A tyrosine sat in the middle of the binding site on this Pseudomonadota nucleotidyltransferase, on a helical face lined with arginines, glutamates and small nonpolar patches. The starting binder was a 65-residue minibinder with two helices. All structures and binding effects described here were computed predictions, with no experimental measurement behind them.

Target sequence: MERLTRRLALARQALETLLELTILKAPNRIERDAAIQRFEYTVEACWKAAQAVLDTRFGVVVASPKPVVRACAQNGLLTEADGHAAMAMIDDHNLTSHTYNENLAAAIHGRLATHAGLMERWLEALENSAKVE

Starting binder: MSKEKKELLKELDKDYSDFQKNMHKLKSLIKKYDASEEVEDAYMKARINEFEAYFKLREEILKLE

Co-folded model of the target and the binder:
């Protein structure tokens, strides 16, 4: 329970930092690069929070991002469509180590608003599942 | 952008890049020594906070002149 609360709070904090930059209409290169870095740690925080929810609430133990996404879709924490979108998001997360490539950085940045919306829906589902209602 | 401002940004960006390499090494050590989940989560929080401090400092430097 303490792990779950801690991870959900960290994921929410991370997502808030990302949203500050994804709403910008004409970000400069510094803001673009910052948004990519915020995306990188937000995805990690989200799947770690999901891991804790799956373990605590569903008795499901998974140890890496794509198995976590799959288990979330199987247990209703993501829709089927959002599960597919999250798999693509994990691919972009893995590519963030290569954003010294300008074309790749621009492509990832162009998808960040979509990814942030996905993570908002995912994190909301995770937070609701963590509540004892 | 002044030469001094460009040099300061260059040094800051290099310092942060070195920090990222050290944090990656630390992540490997945390996993190697099977540190607690509390340590892993503190590591994640430290990554976020350090990046945000770097970005804020960089923004303030950009306001110079």
């Amino acid at each position: 329970m303490e792990r779950l609360t801690r991870r959900l709070a960290l994921a929410r904090q991370a997502l808030e930092t990302l949203l500050e930059l994804t709403i910008l209409k004409a970000p400069n290169r510094i803001e673009r690069d910052a948004a990519i870095q915020r995306f990188e740690y937000t995805v990690e925080a989200c799947w770690k929070a999901a891991q804790a929810v799956l373990d605590t609430r569903f008795g499901v133990v998974v140890a890496s991002p794509k198995p976590v996404v799959r288990a979330c879709a199987q247990n209703g924490l993501l829709t089927e469509a959002d599960g597919h979108a999250a798999m693509a998001m994990i691919d972009d997360h893995n590519l963030t180590s290569h954003t010294y490539n300008e074309n790749l950085a621009a492509a990832i940045h162009g998808r960040l608003a979509t990814h942030a919306g996905l993570m908002e829906r995912w994190l909301e589902a995770l937070e609701n599942s963590a509540k004892v209602e | 952008m002044s030469k001094e401002k460009k040099e300061l940004l260059k040094e800051l960006d290099k310092d942060y890049s070195d920090f990222q390499k050290n944090m990656h090494k630390l992540k490997s050590l945390i996993k190697k020594y099977d540190a607690s989940e509390e340590v892993e989560d503190a590591y994640m929080k430290a990554r976020i906070n350090e990046f945000e401090a770097y970005f804020k400092l960089r923004e303030e430097i950009l306001k110079l002149e």

The binder's second helix made most of the contacts, running from the target's R3, R6 and R7, past the central Y41, to its A34 and I30. Each mutant was built on the running best, initially the starting binder, and compared with it. Replacements always refer to binder positions.

I48L changed a second-helix isoleucine that rested against the target's Y41. The mutant was predicted to bind more weakly, and no reliable bound arrangement emerged. Leucine is just as large and nonpolar but branches farther from the backbone, so shape probably mattered here.

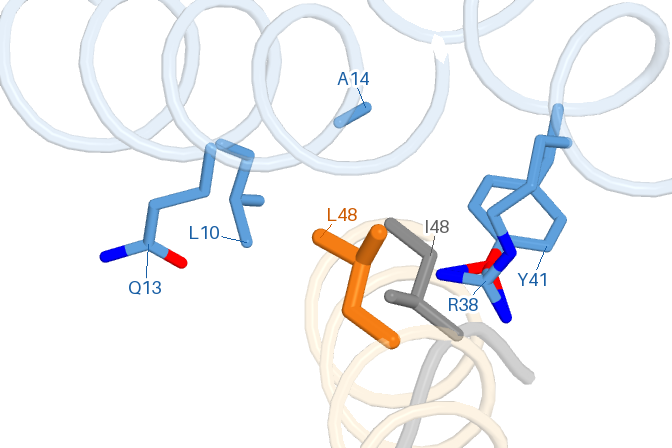
I48L near target L10, Q13, A14, R38 and Y41, with the old side chain gray, the new one orange and target residues blue, as in all close-ups. These views use one predicted model apiece and draw its polar contacts as dashes; some don't hold up in repeat predictions, and the text doesn't count them.

Q20L/F55L replaced a first-helix glutamine that grazed target Q37 and a second-helix phenylalanine that lay on target A34. The pair was predicted to diminish binding and left the binder's placement uncertain. Leucine may have covered the A34 patch less well than a ring, but the two effects could not be separated.

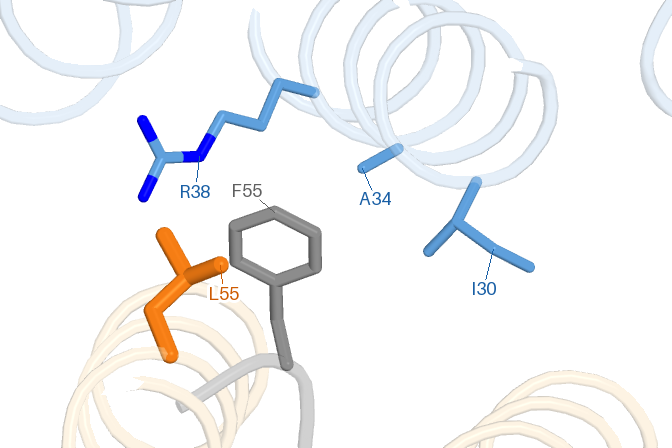
F55L near target I30, A34 and R38.

In Y16S/E37H/I48K, the original tyrosine only brushed target Q37, the glutamate formed a salt bridge with target R3, and the isoleucine met target Y41. Weaker binding was predicted, without a dependable model of the complex. Losing the acid or putting a charge in a nonpolar contact could each have contributed.

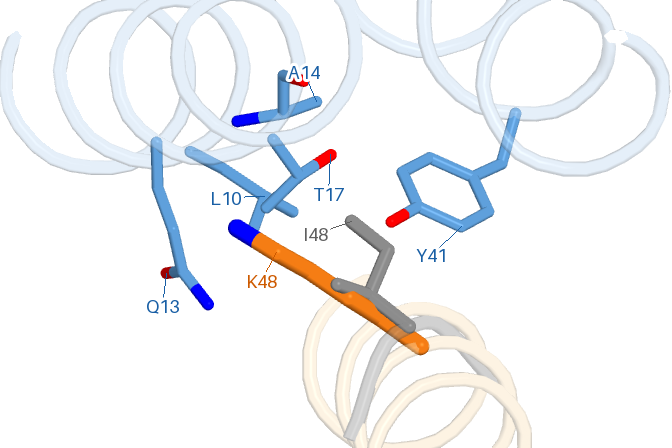
I48K laid onto the earlier design's pose, with target L10, Q13, A14, T17 and Y41.

I48Q put a polar amide in place of the isoleucine beside target Y41. This mutant was predicted to bind more weakly and could not be placed with confidence. Glutamine probably made a poor nonpolar partner for the ring, besides lacking isoleucine's shape.

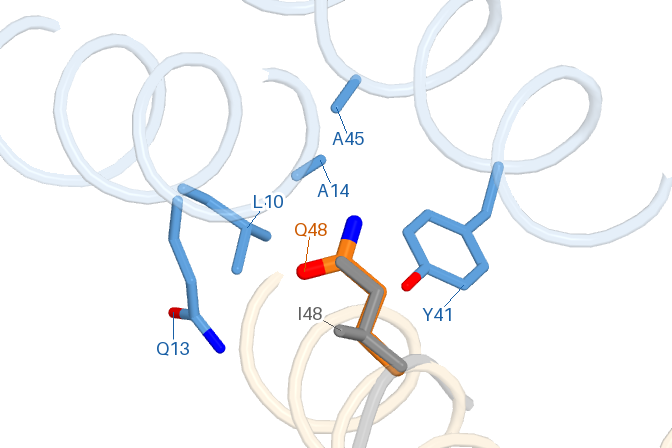
I48Q overlaid on the earlier design's pose, with target L10, Q13, A14, Y41 and A45.

D41E lengthened a second-helix acid that leaned on target R6 and R7 and paired with their charges. Predicted binding was essentially unchanged. The glutamate kept those interactions, suggesting that charge mattered more than length. Elsewhere, binder I48 reached target Q13 and A14, while binder E52 lost target T17, R38 and Y41. The starting binder remained the running best.

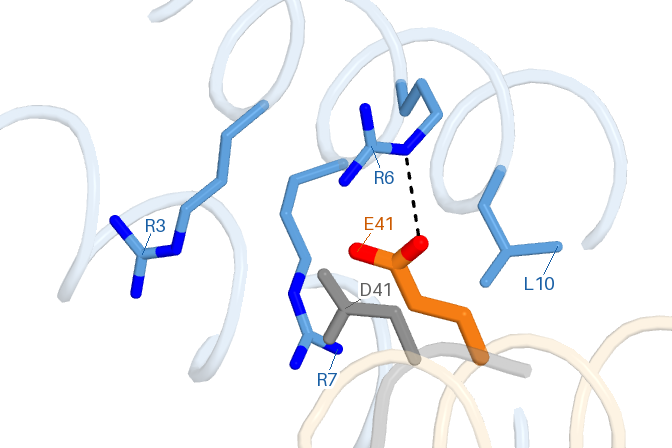
D41E beside target R3, R6, R7 and L10.

E37K reversed the charge of the glutamate that lay against target R3 and formed a salt bridge with it. The replacement was predicted to diminish binding sharply, and no credible complex was found. A lysine facing this arginine cluster probably turned attraction into repulsion.

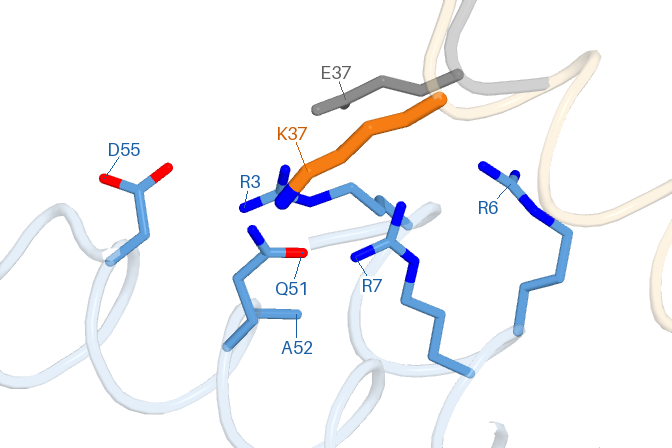
E37K laid onto the earlier design's pose, with target R3, R6, R7, Q51, A52 and D55.

K45R/F51K altered a lysine resting on target L10 and a phenylalanine nestled among target A34, Q37, R38 and Y41. The mutant was predicted to bind more weakly, with its position unresolved. A positive charge near target R38 was a plausible cause, although K45R was never tried alone.

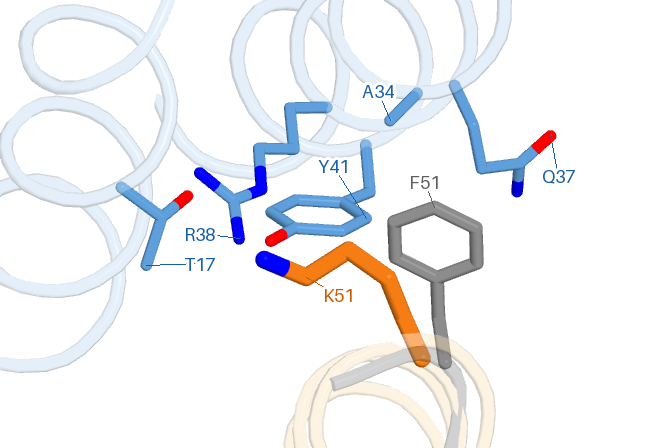
F51K overlaid on the earlier design's pose, with target T17, A34, Q37, R38 and Y41.

Q20Y/E40K/F55M changed the glutamine at the edge of target Q37, a second-helix glutamate paired with target K48, and the phenylalanine on target A34. Much weaker binding was predicted, and the model gave no trustworthy contacts. Setting one lysine opposite another may have been costly, but any of the replacements could have been responsible.

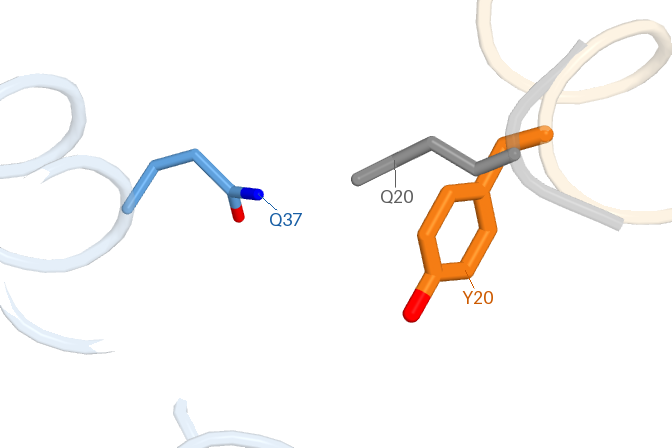
Q20Y laid onto the earlier design's pose, with target Q37.

E40W exchanged the same glutamate, the partner of target K48, for a large neutral ring. The predicted effect on binding was negligible. Tryptophan lay against K48, perhaps making up for the lost salt bridge, while binder E52 lost its bonds to target R38 and Y41. An acid did not appear essential at position 40, and the mutant was not carried forward.

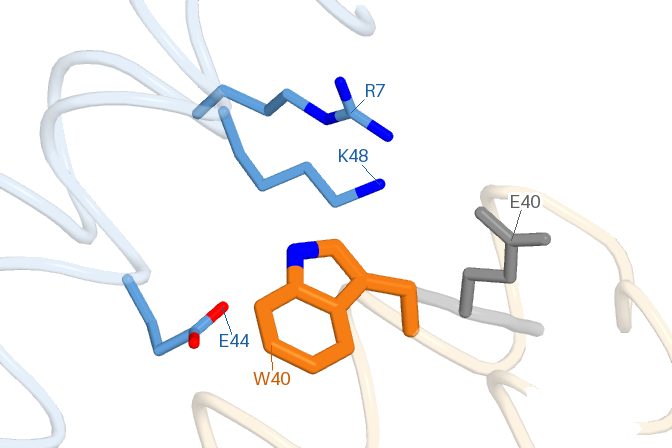
E40W near target R7, E44 and K48.

M44R/E52Y/R58Y ranged along the second helix. The methionine had touched target L10 and E44, and the arginine target I30. The glutamate had met target T17, with a salt bridge to R38 and a hydrogen bond to Y41. Together the replacements were predicted to diminish binding greatly, leaving no well-defined complex. Crowding or a partly buried charge was conceivable, but no single cause could be identified.

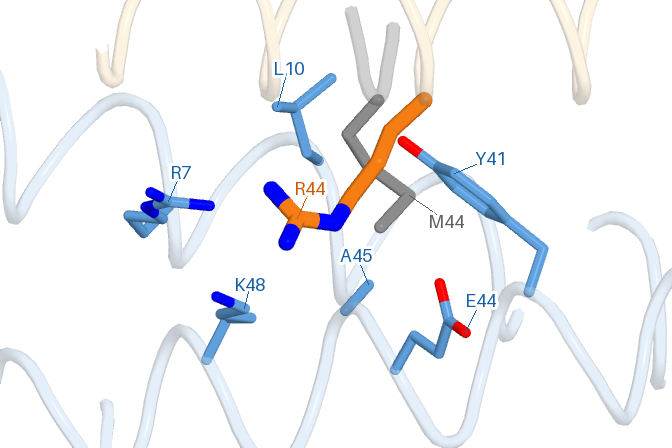
M44R among target R7, L10, Y41, E44, A45 and K48.

Q20K/E52Q/Y54W replaced the glutamine skimming target Q37, the glutamate engaging target T17, R38 and Y41, and a second-helix tyrosine with no persistent target contact. This mutant was predicted to bind far more tightly and became the running best. Binder K20 formed a salt bridge with target D33 and lay against Q37. Binder Q52 stayed on target T17 and hydrogen-bonded to target E20, while W54 made no lasting contact. Binder Y16 also bonded to target D33, and binder E37 gained a salt bridge to target R7. A better match to the target's acids may have helped, though no replacement could be credited alone.

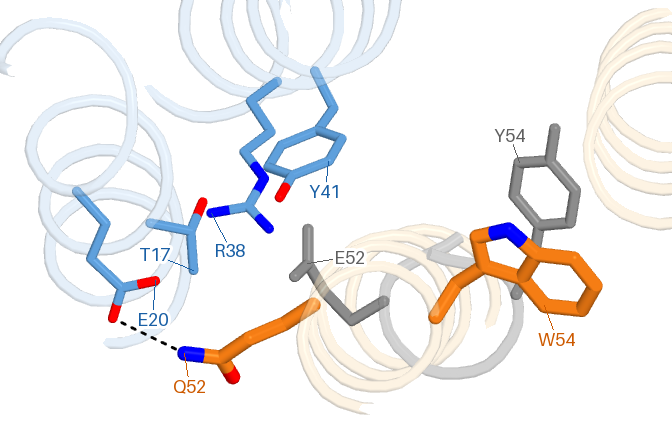
E52Q and Y54W, with target T17, E20, R38 and Y41.

D13Y/D41S removed a first-helix aspartate with no stable target contact and the aspartate that now touched target L10 as well as pairing with R6 and R7. The mutant was predicted to bind more weakly. Serine retained only a contact with target R6, and the tyrosine found no partner. Binder Y16 and K20 lost target D33, and binder E59 came near the like-charged target E31. Losing the acid at the arginines was a likely contributor.

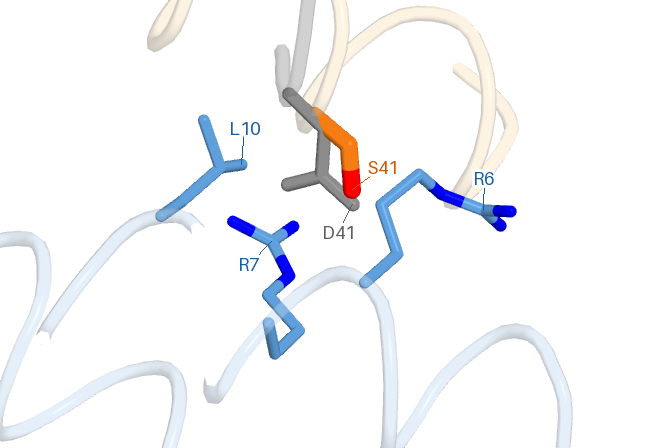
D41S beside target R6, R7 and L10.

I48V shortened the isoleucine, which in the running best sat against target Q13, A14 and Y41. This was predicted to diminish binding severely. Valine kept those neighbors and added target L10, while binder D41 lost L10 and binder M44 lost target A45. The contacts did not explain so large an effect, though the position seemed to need isoleucine's particular length and branching.

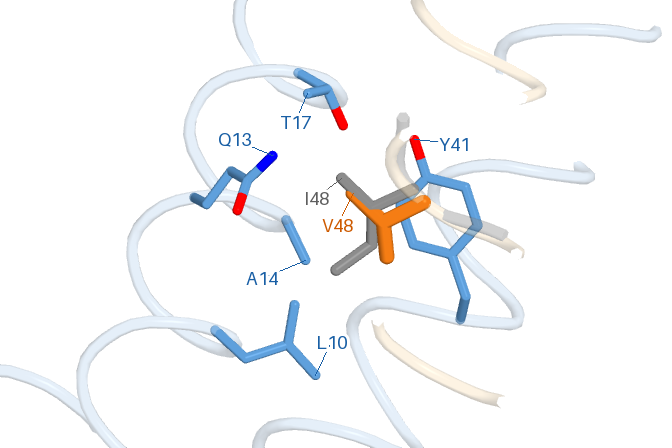
I48V among target L10, Q13, A14, T17 and Y41.

F55W enlarged the ring that by now rested on target L21, E31 and A34. The replacement was predicted to boost binding and was carried into the running best. Tryptophan kept those contacts and extended to target L24 and R38, while binder R58 gained a salt bridge with target E31. The broader ring probably covered this partly nonpolar patch more fully.

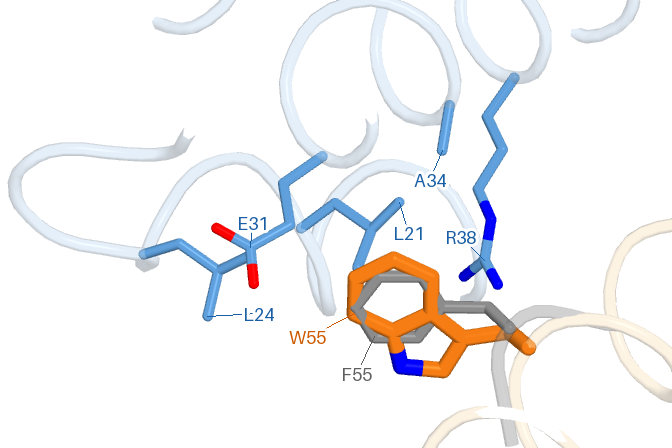
F55W against target L21, L24, E31, A34 and R38.

D13Y/E40R changed the aspartate, now touching target I30, and the glutamate paired with target K48. The prediction was for far weaker binding. Neither new side chain held a target contact, and binder Y16 and K20 again lost target D33. Since neutral tryptophan had been tolerated at position 40, repulsion from target K48 seemed likelier than the mere loss of a salt bridge, but D13Y may have shared the cost.

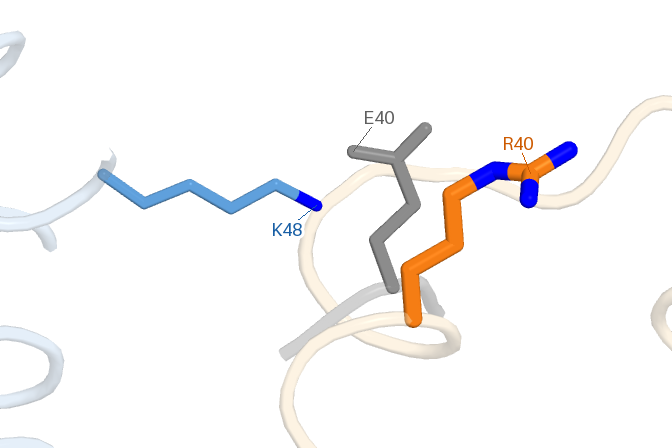
E40R with target K48.

Y43W/F51Q replaced a second-helix tyrosine lacking any regular target contact and the phenylalanine lying on target Q37 and Y41. The mutant was predicted to bind more tightly and took over as the running best. Binder Q51 hydrogen-bonded to target Q37, R38 and the backbone of A34, and pressed against R38 and Y41. Binder Q52 bonded to target Q13, W54 reached target A34 and W55 reached target I30, although Y16 and K20 let go of target D33. A neutral amide probably suited this polar spot, but W43, which had no steady contact, could have acted indirectly.

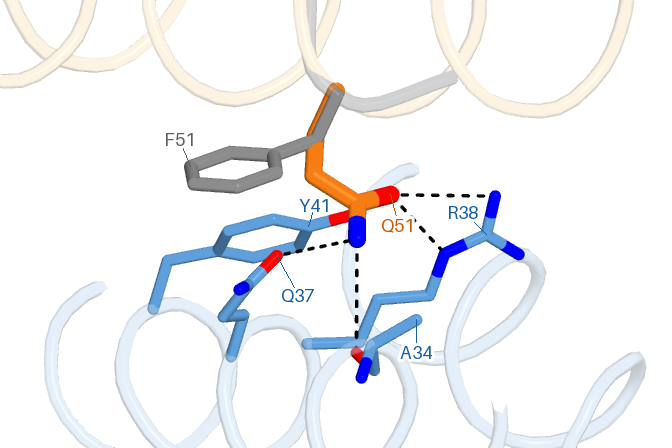
F51Q among target A34, Q37, R38 and Y41.

N49D put a charge on a second-helix asparagine that hydrogen-bonded to target Q13. Predicted binding stayed about the same. Aspartate kept the bond, suggesting that either side chain could serve. Binder W55 picked up target R38 and binder R47 lost target Y41, and the replacement was not kept.

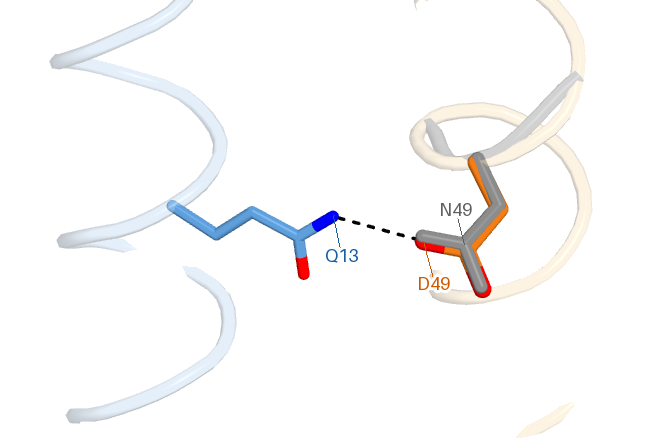
N49D beside target Q13.

The best design overall carried Q20K/Y43W/F51Q/E52Q/Y54W/F55W. It was predicted to bind far more tightly than the starting binder, with a confidently modelled interface.

Final binder: MSKEKKELLKELDKDYSDFKKNMHKLKSLIKKYDASEEVEDAWMKARINEQQAWWKLREEILKLE

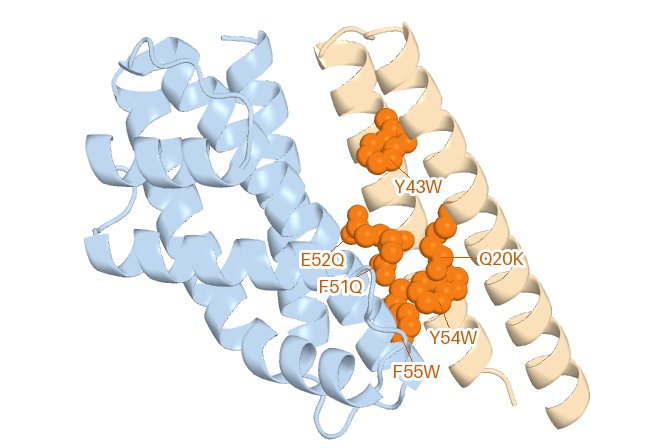
The whole final complex, with the target pale blue, the binder pale orange and the side chains that differ from the start as orange spheres.

The predictions favored a binder whose second helix carried the interface. At one end, they favored acids at binder positions 37 and 41 facing target R3, R6 and R7, with aspartate or glutamate acceptable at 41. In the middle, they favored isoleucine at 48 against target Q13, A14 and Y41, flanked by binder M44, K45 and R47, the last paired with target E40 and E44. Farther along, the preferred design had hydrogen-bonding side chains at 49, 51 and 52, although the glutamines at 51 and 52 were only tested alongside other replacements. Tryptophan was favored at 55, over target L21, I30, E31 and A34.

The predictions argued most clearly against lysine at binder position 37 and against leucine, glutamine or valine at 48. On the less certain evidence of combined replacements, they also disfavored a positive charge at 40 or 51, the loss of the acid at 41, and a nonaromatic side chain at 55.